The target is a DUF1311 domain-containing protein from Burkholderiales. The site is a largely helical surface that mixes nonpolar side chains with glutamines and charged residues, and the binder is a nanobody (VHH).

Target sequence: MRISITLALLGLMASSAQALPSDIKVLAQFDLGYAKCETRFAHMRGKRDEAYLALWKVKPDAKKRAELASVRKGAKYQQERQLAQKAMGNDTSPEMEEKLNRQCQATWAETQANRPQLKR

Starting nanobody: EVQLVESGGGLVQAGGSLRLSCAASGFTFSISNYYWYRQAPGKQRVVVASIANSGSTYYSNSVKGRFTISRDNAKNTVYLQMNSLKPEDTAVYYCARFQYEYILFNEHWGQGTQVTVSS

Numbering runs sequentially along each chain, without an antibody scheme, and every swap was made in the binder. All structures and binding changes here are a computational model's predictions, not experimental observations.

The first design changed phenylalanine 105 to histidine in CDR3, where the phenyl ring had rested on the target's Gln103. The model reported improved binding, and this became the working design. His105 stayed against Gln103 and added a backbone hydrogen bond to it, while the binder shifted and its Tyr100 left the target's Leu55. A smaller, more polar ring may suit a glutamine neighbour, but the backbone bond is a weak explanation, since it does not require histidine.

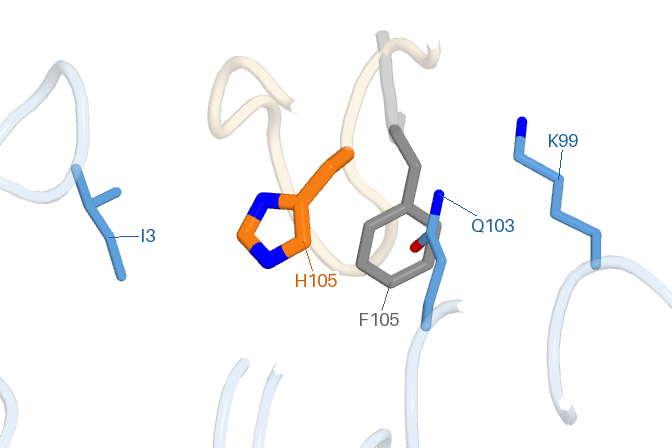
Phenylalanine 105 to histidine near target Lys99 and Gln103, with the old side chain gray, the new one orange and target residues blue. Each close-up shows one of several predicted models, with close polar atoms joined by dashes; the text counts only contacts that most of the models share.

Next came tyrosine 58 to arginine in CDR2, replacing a ring that lay on the target's Ala109 and Gln112. Against the working design, predicted affinity fell sharply. The model could not place the binder reliably. A flat ring probably covers this stretch of helix better than a flexible, charged chain does.

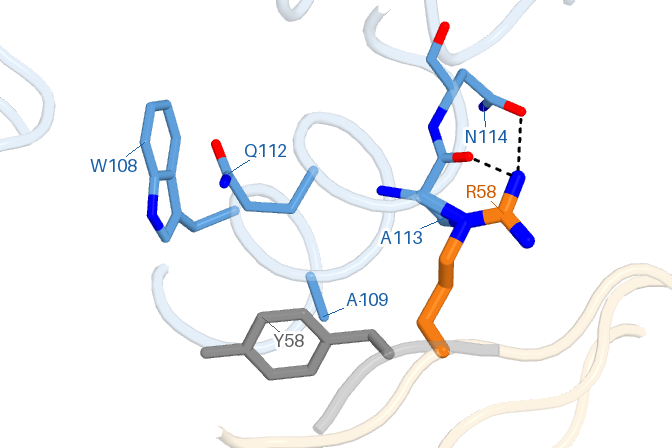
Tyrosine 58 to arginine beside target Ala109, Gln112 and Ala113.

Swapping glutamate 107 to tryptophan altered a CDR3 residue that touched the target's Lys99, formed a salt bridge with Arg102 and hydrogen-bonded to Gln103. This badly hurt modelled binding, and no dependable complex emerged. An acid complements the two nearby positive charges, so a bulky neutral ring likely forfeited that attraction.

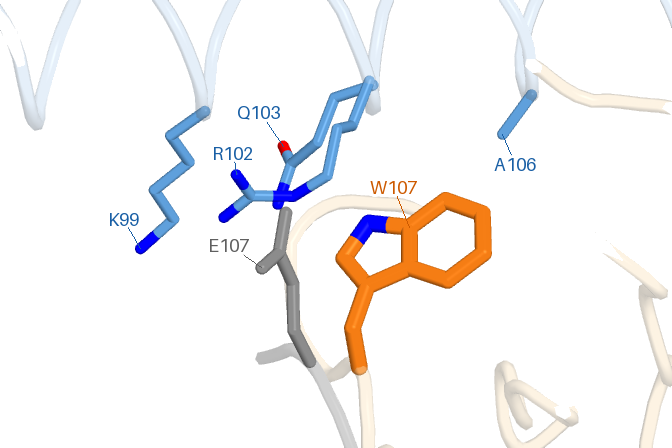
Glutamate 107 to tryptophan, overlaid on the earlier pose, with target Lys99, Arg102 and Gln103.

Back in CDR2, serine 54 to aspartate replaced a residue hydrogen-bonded to the target's Gln117. The result was predicted to be a far better binder and became the working design. Asp54 lay against Lys57 in a target loop and formed a salt bridge with it. As the binder adjusted, its Ser56 moved from the target's Ala113 to Arg115. The new charge pair was the likely source of the gain.

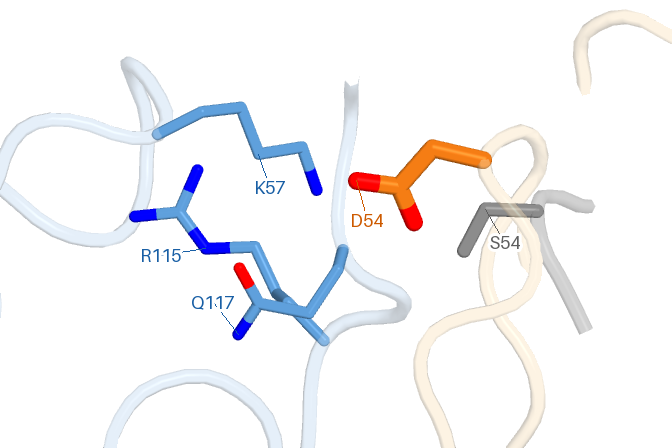
Serine 54 to aspartate among target Lys57, Arg115 and Gln117.

One design combined alanine 52 to histidine, glycine 55 to tyrosine and tyrosine 58 to glutamate in CDR2 with isoleucine 103 to leucine in CDR3. Ala52 had no consistent partner, and Gly55 grazed the target's Pro116. Tyr58 covered target Ala109, Gln112 and Ala113, while Ile103 nestled among target Gln29, Leu32, Ala84 and Met88. This was a much weaker computed hit, with no trustworthy placement. Losing the ring at 58 was a plausible cause, though no swap was isolated.

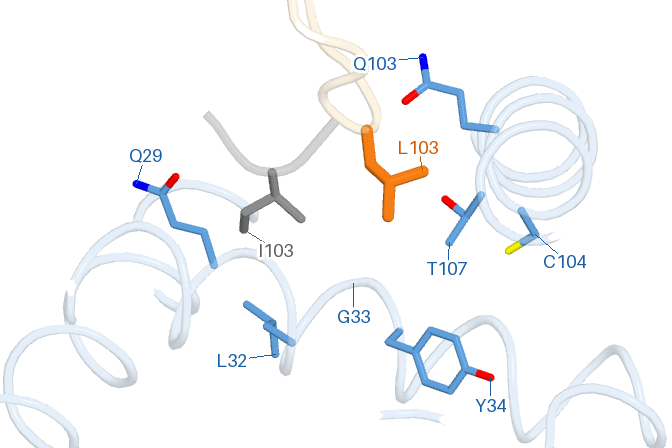
Isoleucine 103 to leucine, overlaid on the earlier pose, with target Gln29, Leu32 and Gly33.

Another grouped threonine 57 to leucine, tyrosine 102 to asparagine, histidine 105 to serine and glutamate 107 to asparagine. Thr57 in CDR2 had shared a backbone hydrogen bond with target Asn114, and Tyr102 in CDR3 had leaned on target Gln29, Ala84 and Ala87. His105 and Glu107 both bonded to target Gln103, with Glu107 also engaging Lys99 and Arg102. The nanobody was now expected to bind far less readily, and its position was uncertain. Removing the acid at 107 may have contributed.

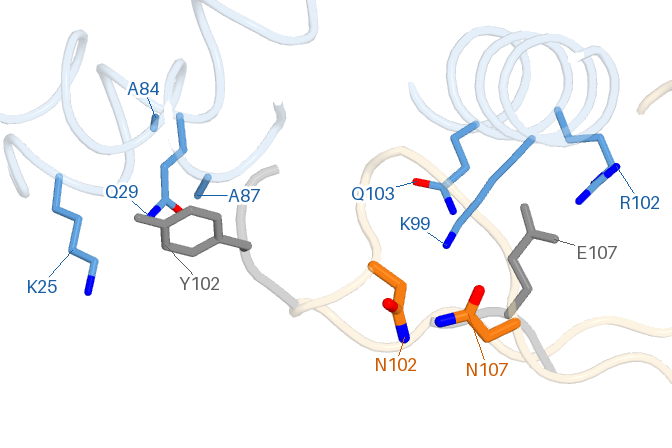
Tyrosine 102 to asparagine and glutamate 107 to asparagine, overlaid on the earlier pose, with target Gln29, Ala84, Arg102 and Gln103.

Alanine 52 to serine, asparagine 53 to lysine, threonine 57 to alanine and tyrosine 102 to glycine were then made together. The first two positions had lacked steady contacts, while Thr57 bonded to target Asn114 and Tyr102 touched target Gln29, Ala84 and Ala87. The model returned improved binding, and all four swaps entered the working design.

Ser52, Ala57 and Gly102 only brushed the target, and Lys53 found no regular partner. The binder shifted, bringing its Tyr37 onto target Gln105 and its Ser56 back to target Ala113, while its Tyr35 lost a hydrogen bond to target Glu110. These mixed changes did not clearly explain the gain, and no single swap can take the credit.

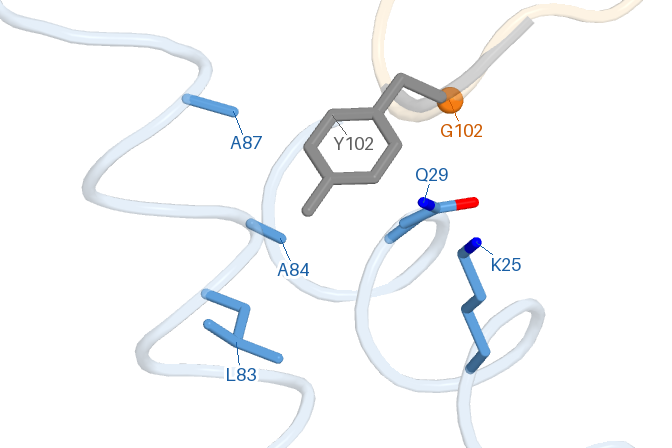
Tyrosine 102 to glycine near target Gln29, Ala84 and Ala87.

Histidine 105 to phenylalanine restored the starting residue at a position whose backbone bonded to target Gln103. With the working design as baseline, computed affinity dropped. Phe105 kept that bond and rested on Gln103, but the binder moved and its Leu104 lost the target's Leu100. Histidine was thus favored in both backgrounds, perhaps for how it seated the loop.

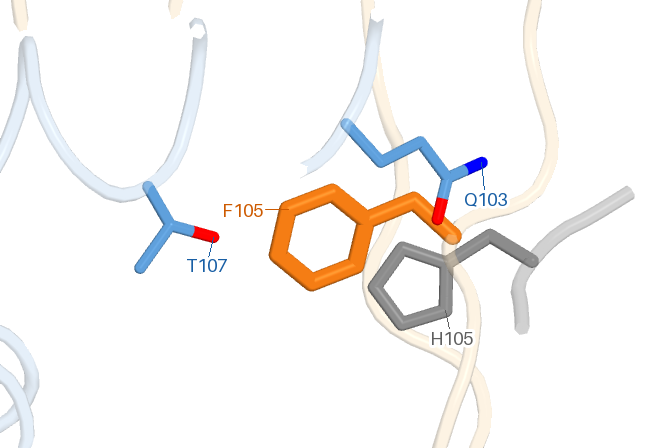
Histidine 105 to phenylalanine beside target Gln103 and Thr107.

The same histidine 105 to phenylalanine swap was also tried with tyrosine 58 to lysine, glutamine 99 to histidine and isoleucine 103 to glycine. Gln99 in CDR3 had no stable contact, Tyr58 covered the target helix around Ala109, and Ile103 occupied the patch around target Leu32 and Met88. The combination severely hurt predicted binding. The nanobody docked differently, with Phe105 against target Leu55, Ala106, Thr107 and Glu110, and Gly103 hardly touching anything. Stripping two packing side chains probably undermined the original arrangement.

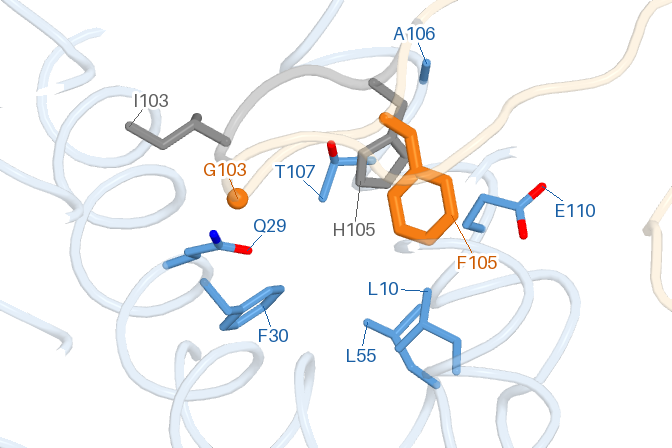
Histidine 105 to phenylalanine and isoleucine 103 to glycine, with the old binder overlaid on the new pose, near target Gln29, Leu55 and Thr107.

Leucine 104 to glutamine changed a CDR3 side chain that sat among the target's Met96, Lys99, Leu100 and Gln103. In the model, this made a far poorer binder. Gln104 only skimmed Met96 and Lys99, the binder's Tyr100 lost its hydrogen bond to target Gln29, and its Ile103 left target Leu32. A polar amide seemed a poor match for this greasy patch, and the disturbance spread along the loop.

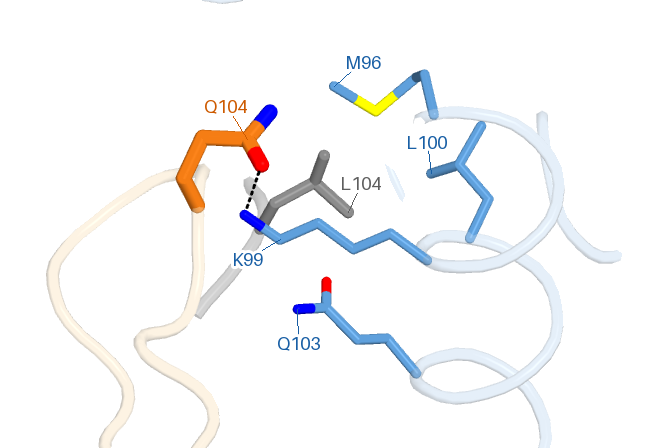
Leucine 104 to glutamine among target Met96, Lys99, Leu100 and Gln103.

Leucine 104 to glutamate put an acid at the same spot, next to target Lys99. It was a much weaker predicted hit than the working design. Glu104 held no lasting contact, and the binder's Tyr100 and Ile103 again lost interactions. A nearby lysine was apparently too little compensation for the missing hydrophobic packing.

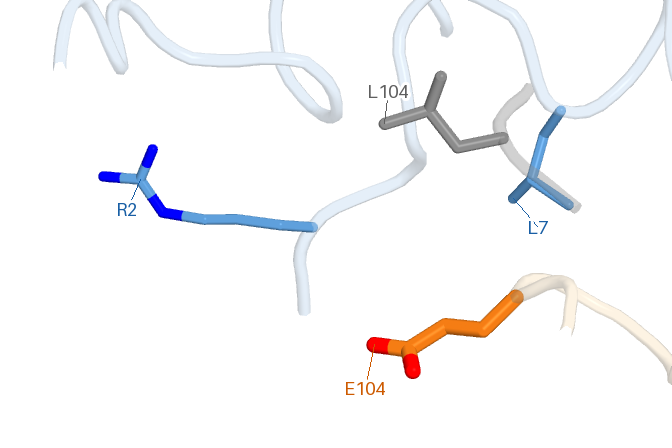
Leucine 104 to glutamate, with the old binder overlaid on the new pose, near target Arg2 and Leu7.

Leucine 104 to aspartate came with lysine 53 to methionine, arginine 97 to serine and histidine 105 to threonine. Of the old residues, only Leu104, on its patch, and His105, bonded to target Gln103, had steady contacts. The design was computed to bind much less readily. Asp104 did form a salt bridge with target Lys99, but the binder's Ile103 came off target Leu32 and Ala84. Although the other swaps clouded the comparison, this again suggested that charge could not replace leucine's packing.

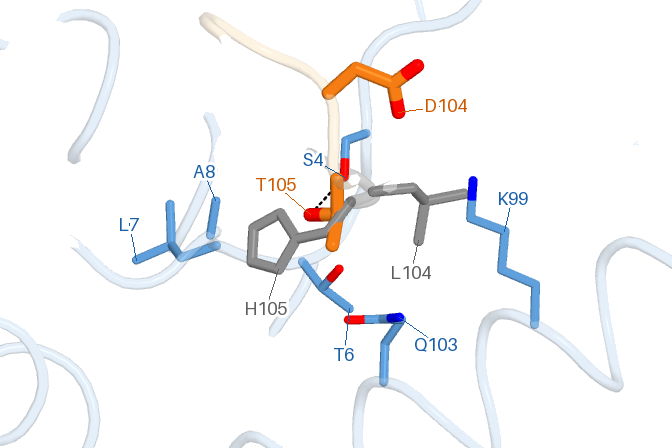
Leucine 104 to aspartate and histidine 105 to threonine, with the old binder overlaid on the new pose, near target Leu7, Lys99 and Gln103.

In CDR1, isoleucine 31 to serine changed a residue with no regular target partner. The model showed essentially unaltered binding, and the swap was not carried forward. Ser31 also made no steady contact, which probably explained the tolerance, although the binder's Leu104 lost touch with target Gln103.

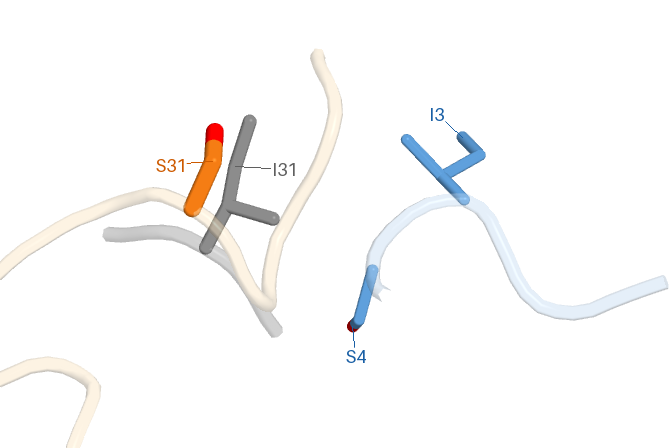
Isoleucine 31 to serine with target Ile3 and Ser4.

Aspartate 54 to leucine replaced the salt-bridge partner of target Lys57 with a nonpolar residue of similar shape. Predicted affinity fell below that of the working design. Leu54 still lay against Lys57 but could not pair with its charge, supporting the idea that the acid itself mattered.

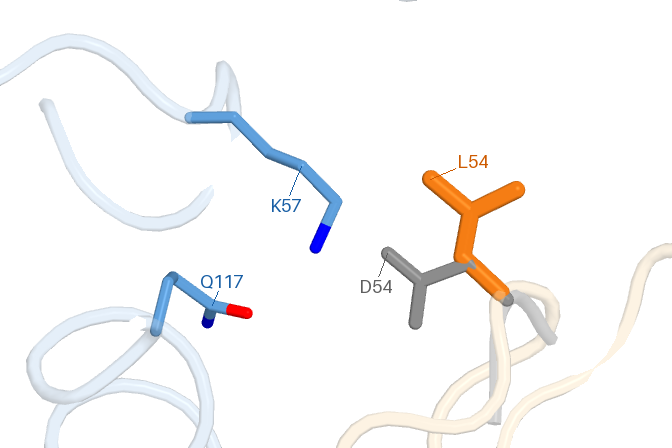
Aspartate 54 to leucine beside target Lys57 and Gln117.

Glutamate 107 to leucine exchanged the acid facing the target's Lys99, Arg102 and Gln103. This greatly hurt computed binding and left no reliable docking. Leucine fared poorly just as the much larger tryptophan had, so lost charge and hydrogen bonding were a likelier cause than bulk alone.

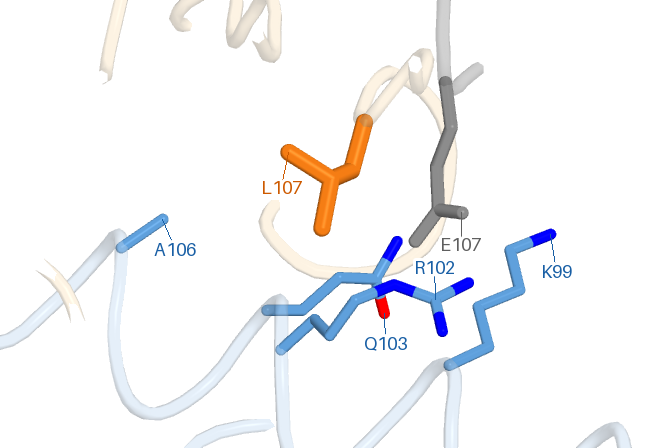
Glutamate 107 to leucine near target Lys99, Arg102 and Gln103.

A further design joined isoleucine 31 to valine, alanine 57 to aspartate, tyrosine 58 to valine and arginine 97 to glutamine. Only Tyr58 had made substantial contact, across target Ala109, Gln112 and Ala113. The model rated this a far poorer binder. Val58 kept Gln112 and Ala113 but missed Ala109, and the other new residues had no steady partners. Reduced coverage of the helix may have been part of the cost.

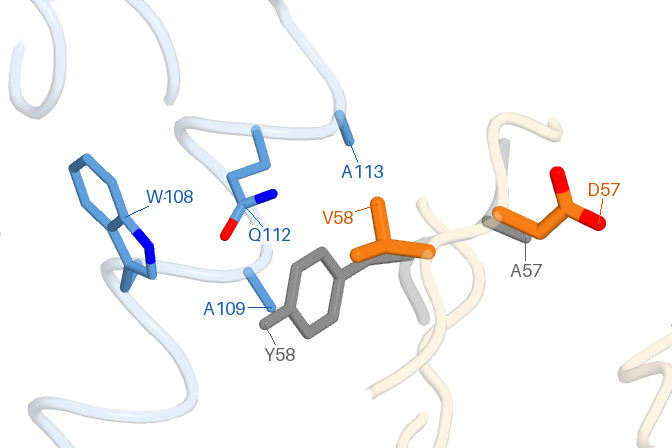
Tyrosine 58 to valine and alanine 57 to aspartate near target Ala109, Gln112 and Ala113.

Isoleucine 31 to tryptophan, alanine 57 to valine, glutamine 99 to glycine and leucine 104 to serine were also combined. Here the only closely engaged residue had been Leu104, by target Met96 and Leu100. The predicted hit was much weaker. Ser104 merely grazed target Leu7, and the binder's Tyr100 and Ile103 both lost target Gln29. This resembled the other polar swaps at 104, though the accompanying changes could have contributed.

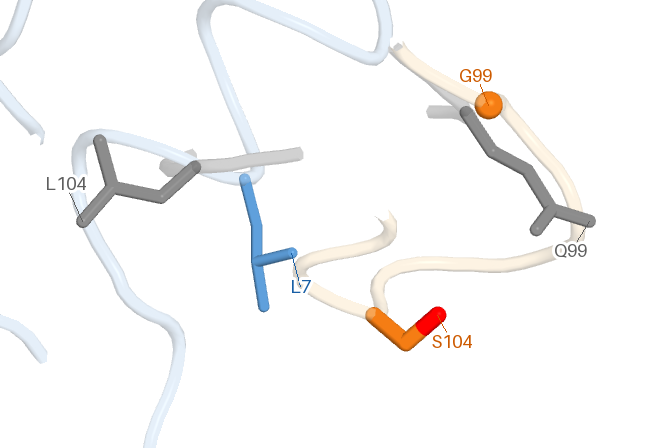
Leucine 104 to serine and glutamine 99 to glycine, with the old binder overlaid on the new pose, near target Leu7.

Tyrosine 100 to leucine changed the CDR3 residue hydrogen-bonded to the target's Gln29. The nanobody was then expected to bind far less readily. Leu100 made no stable contact, and the binder's Ile103 and Leu104 lost target Leu32 and Leu100, respectively. Tyrosine's reach and hydrogen bonding probably helped hold those neighbours in place.

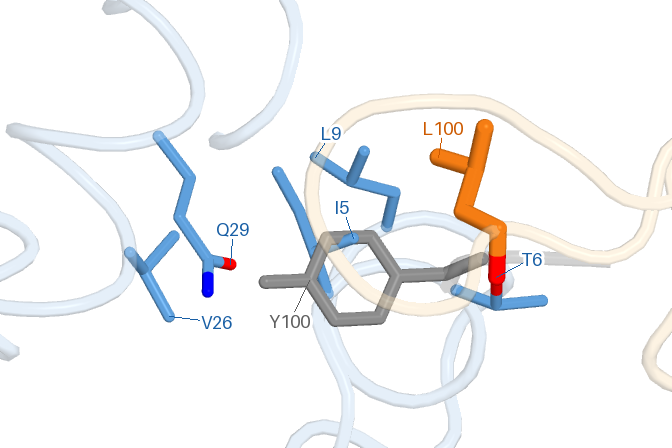
Tyrosine 100 to leucine near target Val26 and Gln29.

The best design overall carried alanine 52 to serine, asparagine 53 to lysine, serine 54 to aspartate, threonine 57 to alanine, tyrosine 102 to glycine and phenylalanine 105 to histidine. It was predicted to bind far better than the start, with a confidently modelled interface.

Final nanobody: EVQLVESGGGLVQAGGSLRLSCAASGFTFSISNYYWYRQAPGKQRVVVASISKDGSAYYSNSVKGRFTISRDNAKNTVYLQMNSLKPEDTAVYYCARFQYEGILHNEHWGQGTQVTVSS

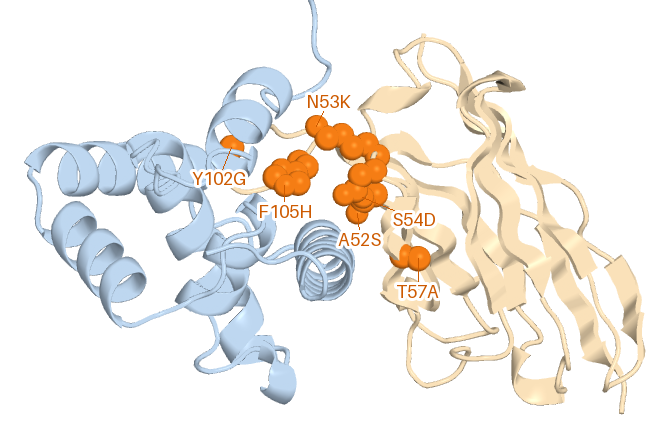
The whole final complex, with the target pale blue, the binder pale orange and side chains that differ from the start as orange spheres.

For this target, the predictions favored acids facing its positive charges: binder Asp54 at target Lys57, and binder Glu107 at target Arg102. They also favored the binder's aromatic Tyr58 across target Ala109 to Ala113, its hydrophobic Leu104 against target Met96 and Leu100, its Tyr100 bonded to target Gln29, and histidine over phenylalanine at 105. The binder's Ile103 covered another nonpolar patch but was never changed alone. Its Asn33, Tyr35 and Phe98, along with framework residues Tyr37, Gln44, Arg45, Val47 and Trp109, lined the target helix from Asn101 to Glu110 and went untested.

The changes to avoid, on these predictions, were neutralizing either acid, replacing the tyrosines at 58 or 100, and putting a polar or charged residue at 104, even one able to form a salt bridge.